Designing a minibinder against a Tautonia zinc ribbon domain protein

The target is a zinc ribbon domain protein from Tautonia, possibly just one domain of it, with this sequence: MPATVNDLRGLHDLHRRAKAIRDRLESGPKTLAARQRGLEKRRQALEEAREALKHRKADVHRQEMQVQSQRTRVDDLRVKLNAVKKNEEYKAIMSEIAMINNTIAHQEDAILELMQGVETSAAELAAQEAEAARFAGEVEALRVDVETKAEGQRAQLKELEGAIAESESVVPEEDRERYRRTVRGQGDDAFAGVDSHTRACDGCNQVITIQAVSELMNAEHLVYCKTCGRIMYLVED

The starting binder has 76 residues: SEEDLTEEEFKERAIAAGRAIPPLREELQAVIERLAGGEDLEDKPFQIRKSILLIHKGEYIFDRAVAGYLRKRAAR

In silico complex, binder last:
């Protein structure tokens, strides 16, 4: 049986709708995967920041130990001072104590600056951790949304595939092999409407011959555009 | 430098340092109480060490200012 204009237009519409659903089914997981990669990058950066903070704290500790060593020396000198009887020796020890105490004061100022850096880095790390947790929540919400929508889209696609298979029964037996090759190669783009006034293939915009229009009107077999190969159907106002 | 300070400038420094130390000691006590309450027992109490250094700095500044004041007073 030759295909009618309503049958081919309807079949074209079914193919377009199925393509749209397949595209949505493909794009959701790609978007999710990109967001998941972004989350992994943030987690790696957090681990690096945690290690850097650990090293900053170790630097502070090392300098604190240097100060403690100097304080021990001052304590030792103070013990010596109690046993000294000569005024000249007393003055020399007091001068050394003053010099070491001045060094300690400068070292402690440097430690306080390093401690400020640790506090700043810790606050920045805490903010980054909070942002990563928020982002992880967004990725989980997207995962759920993608899966929920995919369930409905797969059901819709199955219905459309069934409708396409049923509608394809209108394709004449002698046309079926070429029809399948065309649809396999071009998908939903395998079809083109032809306006009776312009006589142009809707897919490539080339004007078709009067003979091709006559063949479309006769409806004994599928008519393909000689320029682009699309399956044509007449569109009547 | 400290060597260029007047008797009055040393006195002012000593007063300022002396006023700054009590709030630092109160802050140290608060940090010790938080630590005793179980906060972050595995980490050295960073806040305690910082408070101690701030107090030591204040005390050093105070001591040097007082010593400077007495030197200038003795020289007049």
């Amino acid at each position: 049986m030759p295909a009618t204009v309503n049958d081919l237009r309807g079949l074209h519409d079914l193919h377009r709708r199925a393509k749209a659903i397949r595209d949505r089914l493909e794009s959701g997981p790609k978007t999710l995967a990109a967001r998941q990669r972004g989350l992994e990058k943030r987690r790696q950066a957090l681990e690096e920041a945690r290690e850097a903070l650990k090293h900053r704290k170790a630097d502070v500790h090392r300098q604190e130990m240097q100060v403690q060593s100097q304080r021990t020396r001052v304590d030792d000198l103070r013990v010596k001072l109690n046993a000294v009887k000569k005024n000249e020796e007393y003055k020399a020890i007091m001068s050394e104590i003053a010099m070491i105490n001045n060094t300690i004061a400068h070292q402690e100022d440097a430690i306080l600056e390093l401690m400020q850096g640790v506090e700043t880095s810790a606050a920045e790390l805490a903010a980054q951790e909070a942002e990563a947790a928020r982002f992880a929540g967004e990725v989980e919400a997207l995962r759920v949304d993608v899966e929920t929508k995919a369930e409905g889209q797969r059901a819709q696609l199955k219905e459309l595939e069934g409708a396409i298979a049923e509608s394809e029964s209108v394709v004449p037996e002698e046309d079926r092999e070429r029809y399948r090759r065309t649809v396999r190669g071009q998908g939903d783009d395998a079809f083109a409407g032809v306006d009776s006034h312009t006589r142009a293939c809707d897919g490539c915009n080339q004007v078709i011959t009067i003979q091709a229009v006559s063949e479309l009107m006769n409806a004994e077999h599928l008519v393909y555009c000689k320029t682009c190969g699309r399956i044509m159907y007449l569109v009547e106002d | 430098s400290e060597e260029d300070l007047t008797e009055e400038e040393f006195k002012e420094r000593a007063i300022a340092a002396g006023r700054a130390i009590p709030p630092l000691r109160e802050e140290l006590q608060a940090v010790i109480e938080r630590l005793a309450g179980g906060e972050d027992l595995e980490d050295k109490p960073f806040q305690i060490r910082k408070s101690i250094l701030l107090i030591h700095k204040g005390e050093y500044i105070f001591d040097r200012a007082v010593a400077g004041y007495l030197r200038k007073r003795a020289a007049r």

The site is a helical surface of the target. Its hydrophobic residues are Val60, Ala105, Ile111, Leu112, Met115 and Val118. Around them lie the acidic Glu64, Glu108, Asp109 and Glu119, the basic Lys57 and Arg71, and the polar His61, Asn101 and Asn102. The binder faces this surface with its second helix.

Every structure and every effect on binding described here comes from computation, not from experiment. Each step makes one mutation in the parent sequence, meaning the best design so far, and is judged against that parent.

Step 1. Carrying lysine 44 to glutamate, the binder is predicted to bind about as well as the parent sequence. Position 44 lies in the binder's second helix, but neither side chain makes a steady contact with the target. Reversing a charge here appears to matter little, and the mutation is not kept.

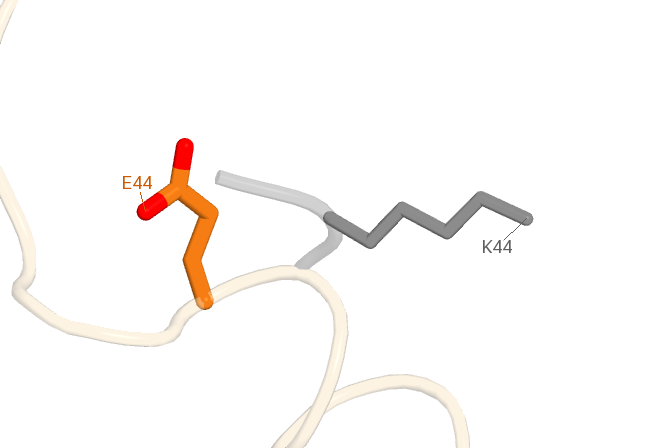
Lysine 44 to glutamate, with the old binder laid onto the new pose and no target residue near enough to draw; close-ups show the old side chain in gray, the new one in orange and target residues in blue. Only one of the repeated predictions is pictured each time, with dashes for its possible hydrogen bonds; the text counts only contacts that most of the models share.

Step 2. The model says that lysine 50 to glycine greatly weakens the interface. In the parent, the binder's Lys50 rests against the target's Met115 and Glu119 and forms a salt bridge with Glu119. With glycine, the binder can no longer be placed reliably. Glycine removes both the hydrocarbon stem and the charged tip, and it also tends to destabilize helices, so any of these may contribute. Lys50 stays.

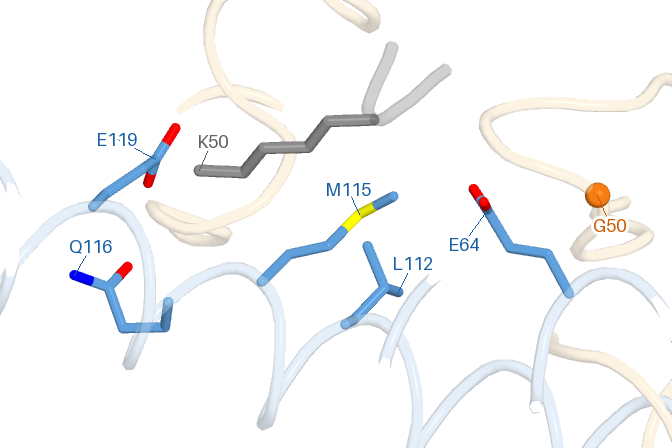
Lysine 50 to glycine, laid onto the parent's pose, with target residues including Leu112, Met115 and Glu119.

Step 3. Relative to the parent sequence, leucine 53 to asparagine is predicted to weaken the association sharply. The binder's Leu53 sits in the middle of the interface, against the target's Glu108, Ile111, Leu112 and Met115. The variant has no dependable docking position. A likely reason is that a polar amide gives up water on burial and finds little to bond with on this mostly hydrophobic patch. The mutation is dropped.

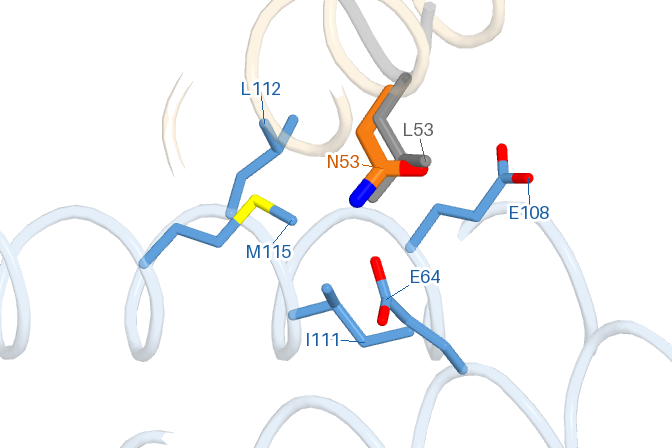
Leucine 53 to asparagine, laid onto the parent's pose, with the target's Glu64, Glu108, Ile111, Leu112 and Met115.

Step 4. With phenylalanine 46 changed to histidine, the binder is expected to be weaker than the parent sequence. The binder's Phe46 lies against the target's Met115, Val118 and Glu119, and with histidine the placement becomes uncertain. Histidine keeps a flat ring, but a smaller and more polar one, which probably covers the methionine and valine less well. Phe46 is retained.

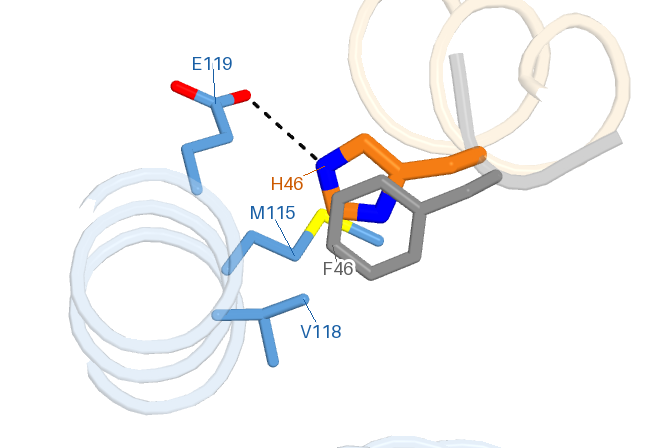
Phenylalanine 46 to histidine, with the target's Met115, Val118 and Glu119.

Step 5. In the model, phenylalanine 46 to proline weakens the interface severely, and no trustworthy pose emerges. Proline cannot supply the broad face that the phenyl ring presents to the target's Met115 and Val118. It also lacks a backbone amide hydrogen and here follows the binder's Pro45, so distortion of the helix may add to the lost packing. The parent is unchanged.

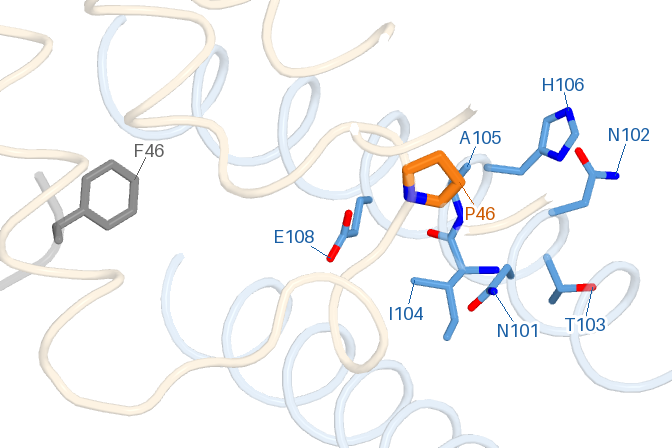
Phenylalanine 46 to proline, laid onto the parent's pose, with the target's residues Asn101 through His106 and Glu108.

Step 6. Compared with the parent sequence, leucine 70 to glutamate is predicted to strengthen the association. Position 70 is late in the binder's second helix, and neither residue there touches the target consistently. Elsewhere, the binder's Tyr60 even stops packing against the target's Asn101. The contacts therefore do not explain the gain. Glu70 is carried forward in the new parent.

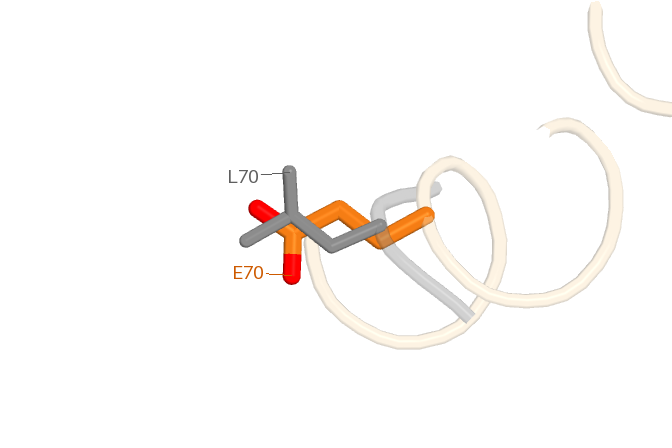
Leucine 70 to glutamate, with no target residue close enough to be drawn.

Step 7. Carrying arginine 49 to lysine, the binder is predicted to be much weaker than the parent sequence. The binder's Arg49 lies along the target's Glu64 and forms a salt bridge with it, whereas the lysine variant cannot be positioned with confidence. Both residues are positive, so charge alone is apparently not enough. Arginine reaches farther, and its flat guanidinium group can offer a carboxylate paired hydrogen bonds, which may be what Glu64 requires. Arg49 stays.

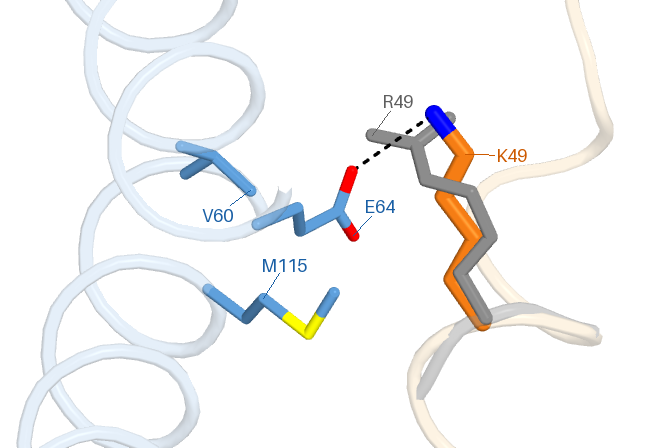
Arginine 49 to lysine, with the target's Val60, Glu64 and Met115.

Step 8. The model says that lysine 11 to arginine leaves the interface about as strong as before. This position is in the binder's first helix and has no lasting contact with the target in either form. The binder's Tyr60 regains its packing against the target's Asn101, without a clear benefit. The mutation is not adopted.

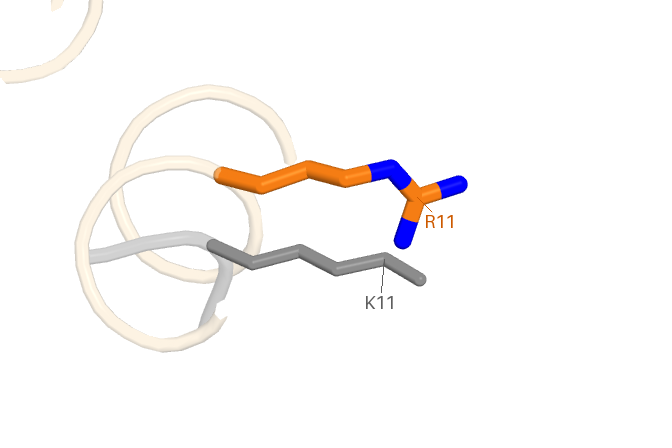
Lysine 11 to arginine, with no target residue within drawing range.

Step 9. Relative to the parent sequence, tyrosine 60 to threonine is expected to weaken the association. The binder's Tyr60 hydrogen bonds to the target's Asn102 and rests on Ala105, while threonine holds no steady contact. It also has a hydroxyl group, but is presumably too short to reach. Elsewhere, the binder's Lys57 loses its packing against the target's Asp109, and the binder's Phe46 picks up a contact with the target's Val60, which evidently does not compensate. Tyr60 is kept.

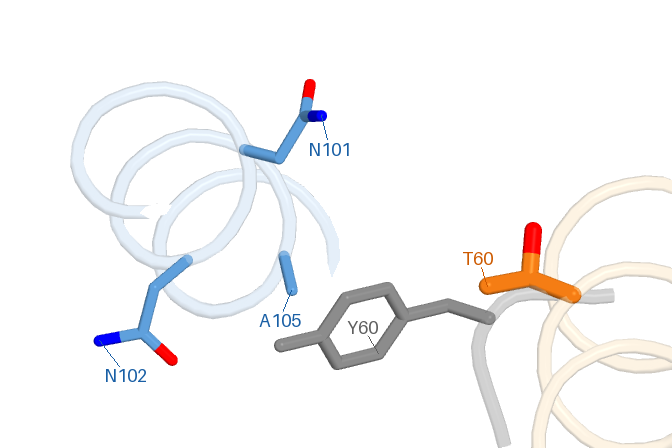
Tyrosine 60 to threonine, with the target's Asn101, Asn102 and Ala105.

Step 10. With phenylalanine 46 changed to isoleucine, the binder is predicted to be far weaker than the parent sequence. The packing against the target's Met115, Val118 and Glu119 gives way to an unreliable pose. Isoleucine is hydrophobic, but it is shorter and branches near the backbone. Taken with histidine and proline, it suggests that this position needs a ring that is both large and nonpolar. Phe46 again remains.

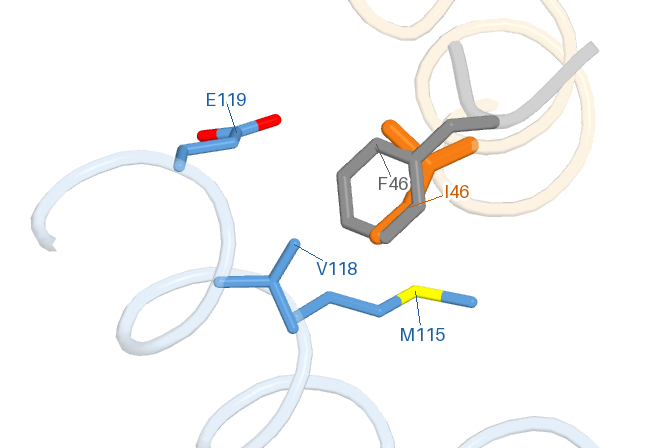
Phenylalanine 46 to isoleucine, with the target's Met115, Val118 and Glu119.

Step 11. According to the model, proline 45 to glutamate strengthens the interface. Neither residue makes a steady contact with the target, although the binder's Tyr60 packs against the target's Asn101 once more. That contact also returned in step 8 with no gain, so it is a poor explanation. Glutamate may instead suit the early part of the second helix, beside Phe46, better than proline does. Glu45 joins Glu70 in the parent.

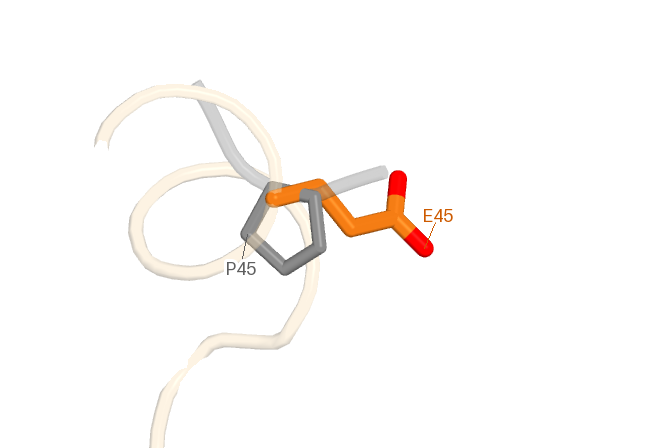
Proline 45 to glutamate, with no target residue near enough to appear.

Step 12. Relative to the updated parent sequence, lysine 11 to arginine is predicted to weaken the association greatly. As before, neither side chain engages the target, and the contacts offer no explanation. The same mutation was neutral in step 8, when the parent still had Pro45. The difference may reflect the sequence background or variability in the prediction, and either is a reason to be careful with a single result. Lys11 stays.

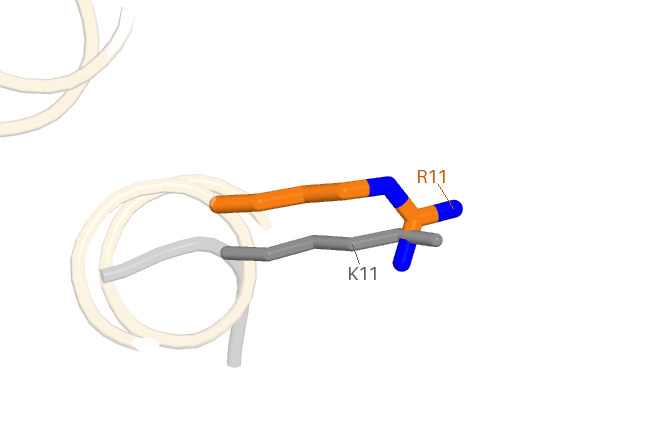
Lysine 11 to arginine in the binder carrying Glu45, with no target residue close enough to be drawn.

Step 13. Carrying isoleucine 61 to asparagine, the binder is expected to be much weaker than the parent sequence. The binder's Ile61 has no steady contact with the target, yet the variant lacks a credible pose, so no lost contact at this position accounts for the result. Isoleucine may help hold the binder's own fold together, and asparagine is both polar and a poor helix former. The mutation is discarded.

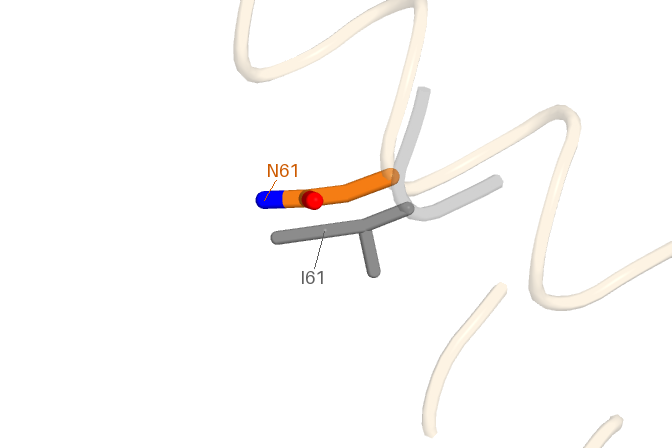
Isoleucine 61 to asparagine, with no target residue in drawing range.

Step 14. The model says that leucine 35 to aspartate strengthens the interface. Position 35 is in a loop of the binder, out of steady contact with the target before and after. The new contacts arise along the second helix: the binder's Gln47 hydrogen bonds to the target's Glu119, and the binder's His56 both packs against and hydrogen bonds to the target's Glu108. The loop change may subtly alter how that helix is presented. Asp35 enters the parent.

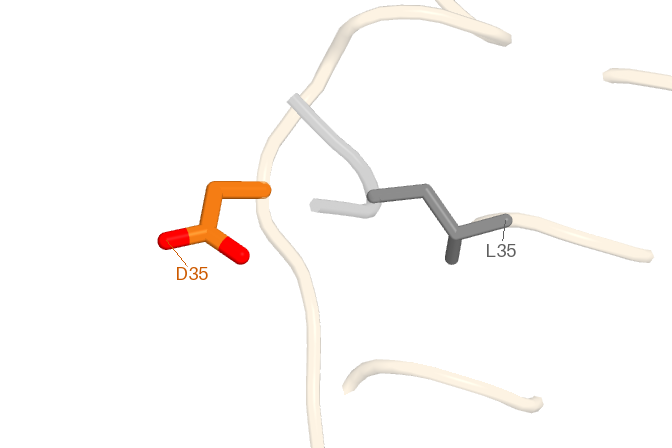
Leucine 35 to aspartate, with no target residue near enough to draw.

Step 15. Relative to the parent sequence, leucine 53 to isoleucine is predicted to leave the association essentially unaltered. Isoleucine meets the same target residues as leucine, namely Glu108, Ile111, Leu112 and Met115, though the binder's His56 no longer packs against Glu108. This patch seems to accept a different branching pattern when size and hydrophobicity are preserved. With no gain, Leu53 is retained.

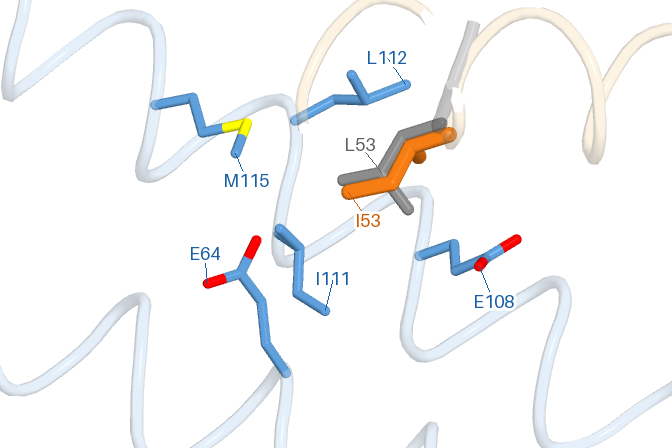
Leucine 53 to isoleucine, with the target's Glu64, Glu108, Ile111, Leu112 and Met115.

Step 16. With leucine 53 changed to lysine, the binder is predicted to be far weaker than the parent sequence, and its placement becomes unreliable. The target's Glu108 might look like a partner for lysine, but the rest of the patch is Ile111, Leu112 and Met115. Burying a charge there probably costs more than a salt bridge could return. This reading also fits the loss with asparagine and the tolerance of isoleucine. The mutation is not kept.

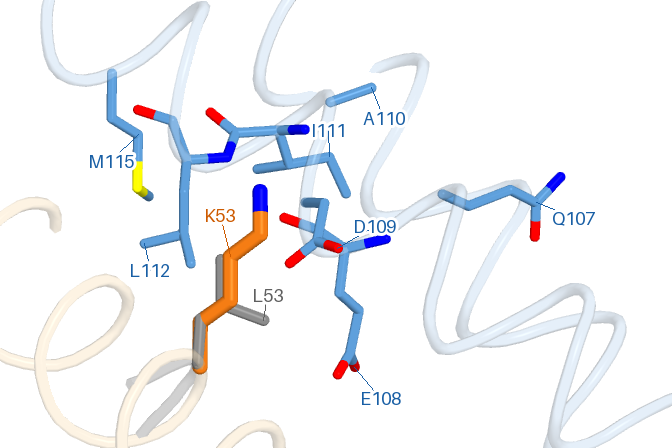
Leucine 53 to lysine, laid onto the parent's pose, with target residues including Glu108, Ile111, Leu112 and Met115.

Step 17. In the model, glutamine 47 to arginine leaves the strength of the interface about the same. The binder's Gln47 hydrogen bonds to the target's Glu119, whereas arginine forms no steady contact despite its complementary charge. That hydrogen bond therefore seems dispensable, perhaps because the binder's Lys50 already pairs with Glu119. The parent keeps Gln47.

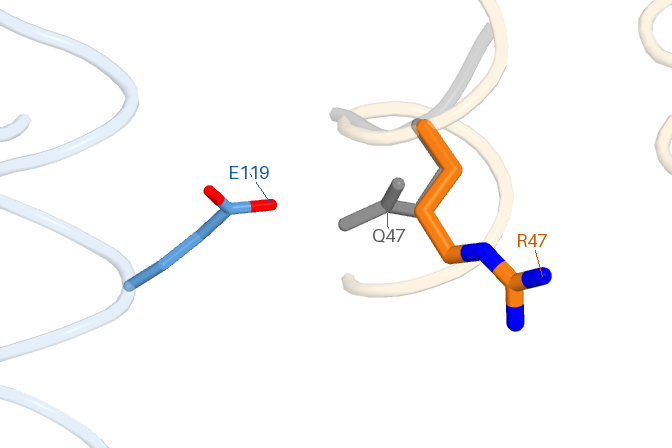
Glutamine 47 to arginine, with the target's Glu119.

The best design overall is the one from step 14, which combines leucine 35 to aspartate, proline 45 to glutamate and leucine 70 to glutamate. It is predicted to bind far better than the starting binder, with a confidently modelled interface. Its sequence is: SEEDLTEEEFKERAIAAGRAIPPLREELQAVIERDAGGEDLEDKEFQIRKSILLIHKGEYIFDRAVAGYERKRAAR

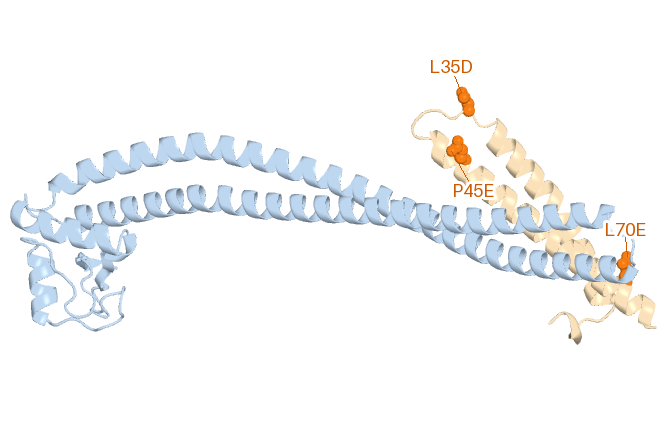
The whole final complex, with the target in pale blue, the binder in pale orange and the side chains that differ from the start as orange spheres.

For this target, the predictions favor a helix that lays hydrophobic side chains on the target's Ile111, Leu112, Met115 and Val118, with charged and polar partners around them. Binder position 46 does best with the large nonpolar ring of phenylalanine, and position 53 with leucine or isoleucine. Arginine at 49 pairs with the target's Glu64, lysine at 50 pairs with Glu119, and tyrosine at 60 reaches Asn101, Asn102 and Ala105.

Other modelled contacts were never tested by mutation. The binder's Leu54 rests on the target's Leu112, and its His56 hydrogen bonds to Arg71 and Glu108. The binder's Lys57 forms a salt bridge with the target's Asp109, and the binder's Glu42 forms one with the target's Lys57.

The predicted gains all come from replacing nonpolar residues with acidic ones at binder positions 35, 45 and 70, none of which contacts the target steadily. Negative charge is no general recipe, however, since glutamate at 44 brings no benefit. The predictions argue against histidine, proline or isoleucine at 46, lysine at 49, glycine at 50, asparagine or lysine at 53, and threonine at 60. Away from the contacts, they favor keeping Ile61 and, less consistently, Lys11.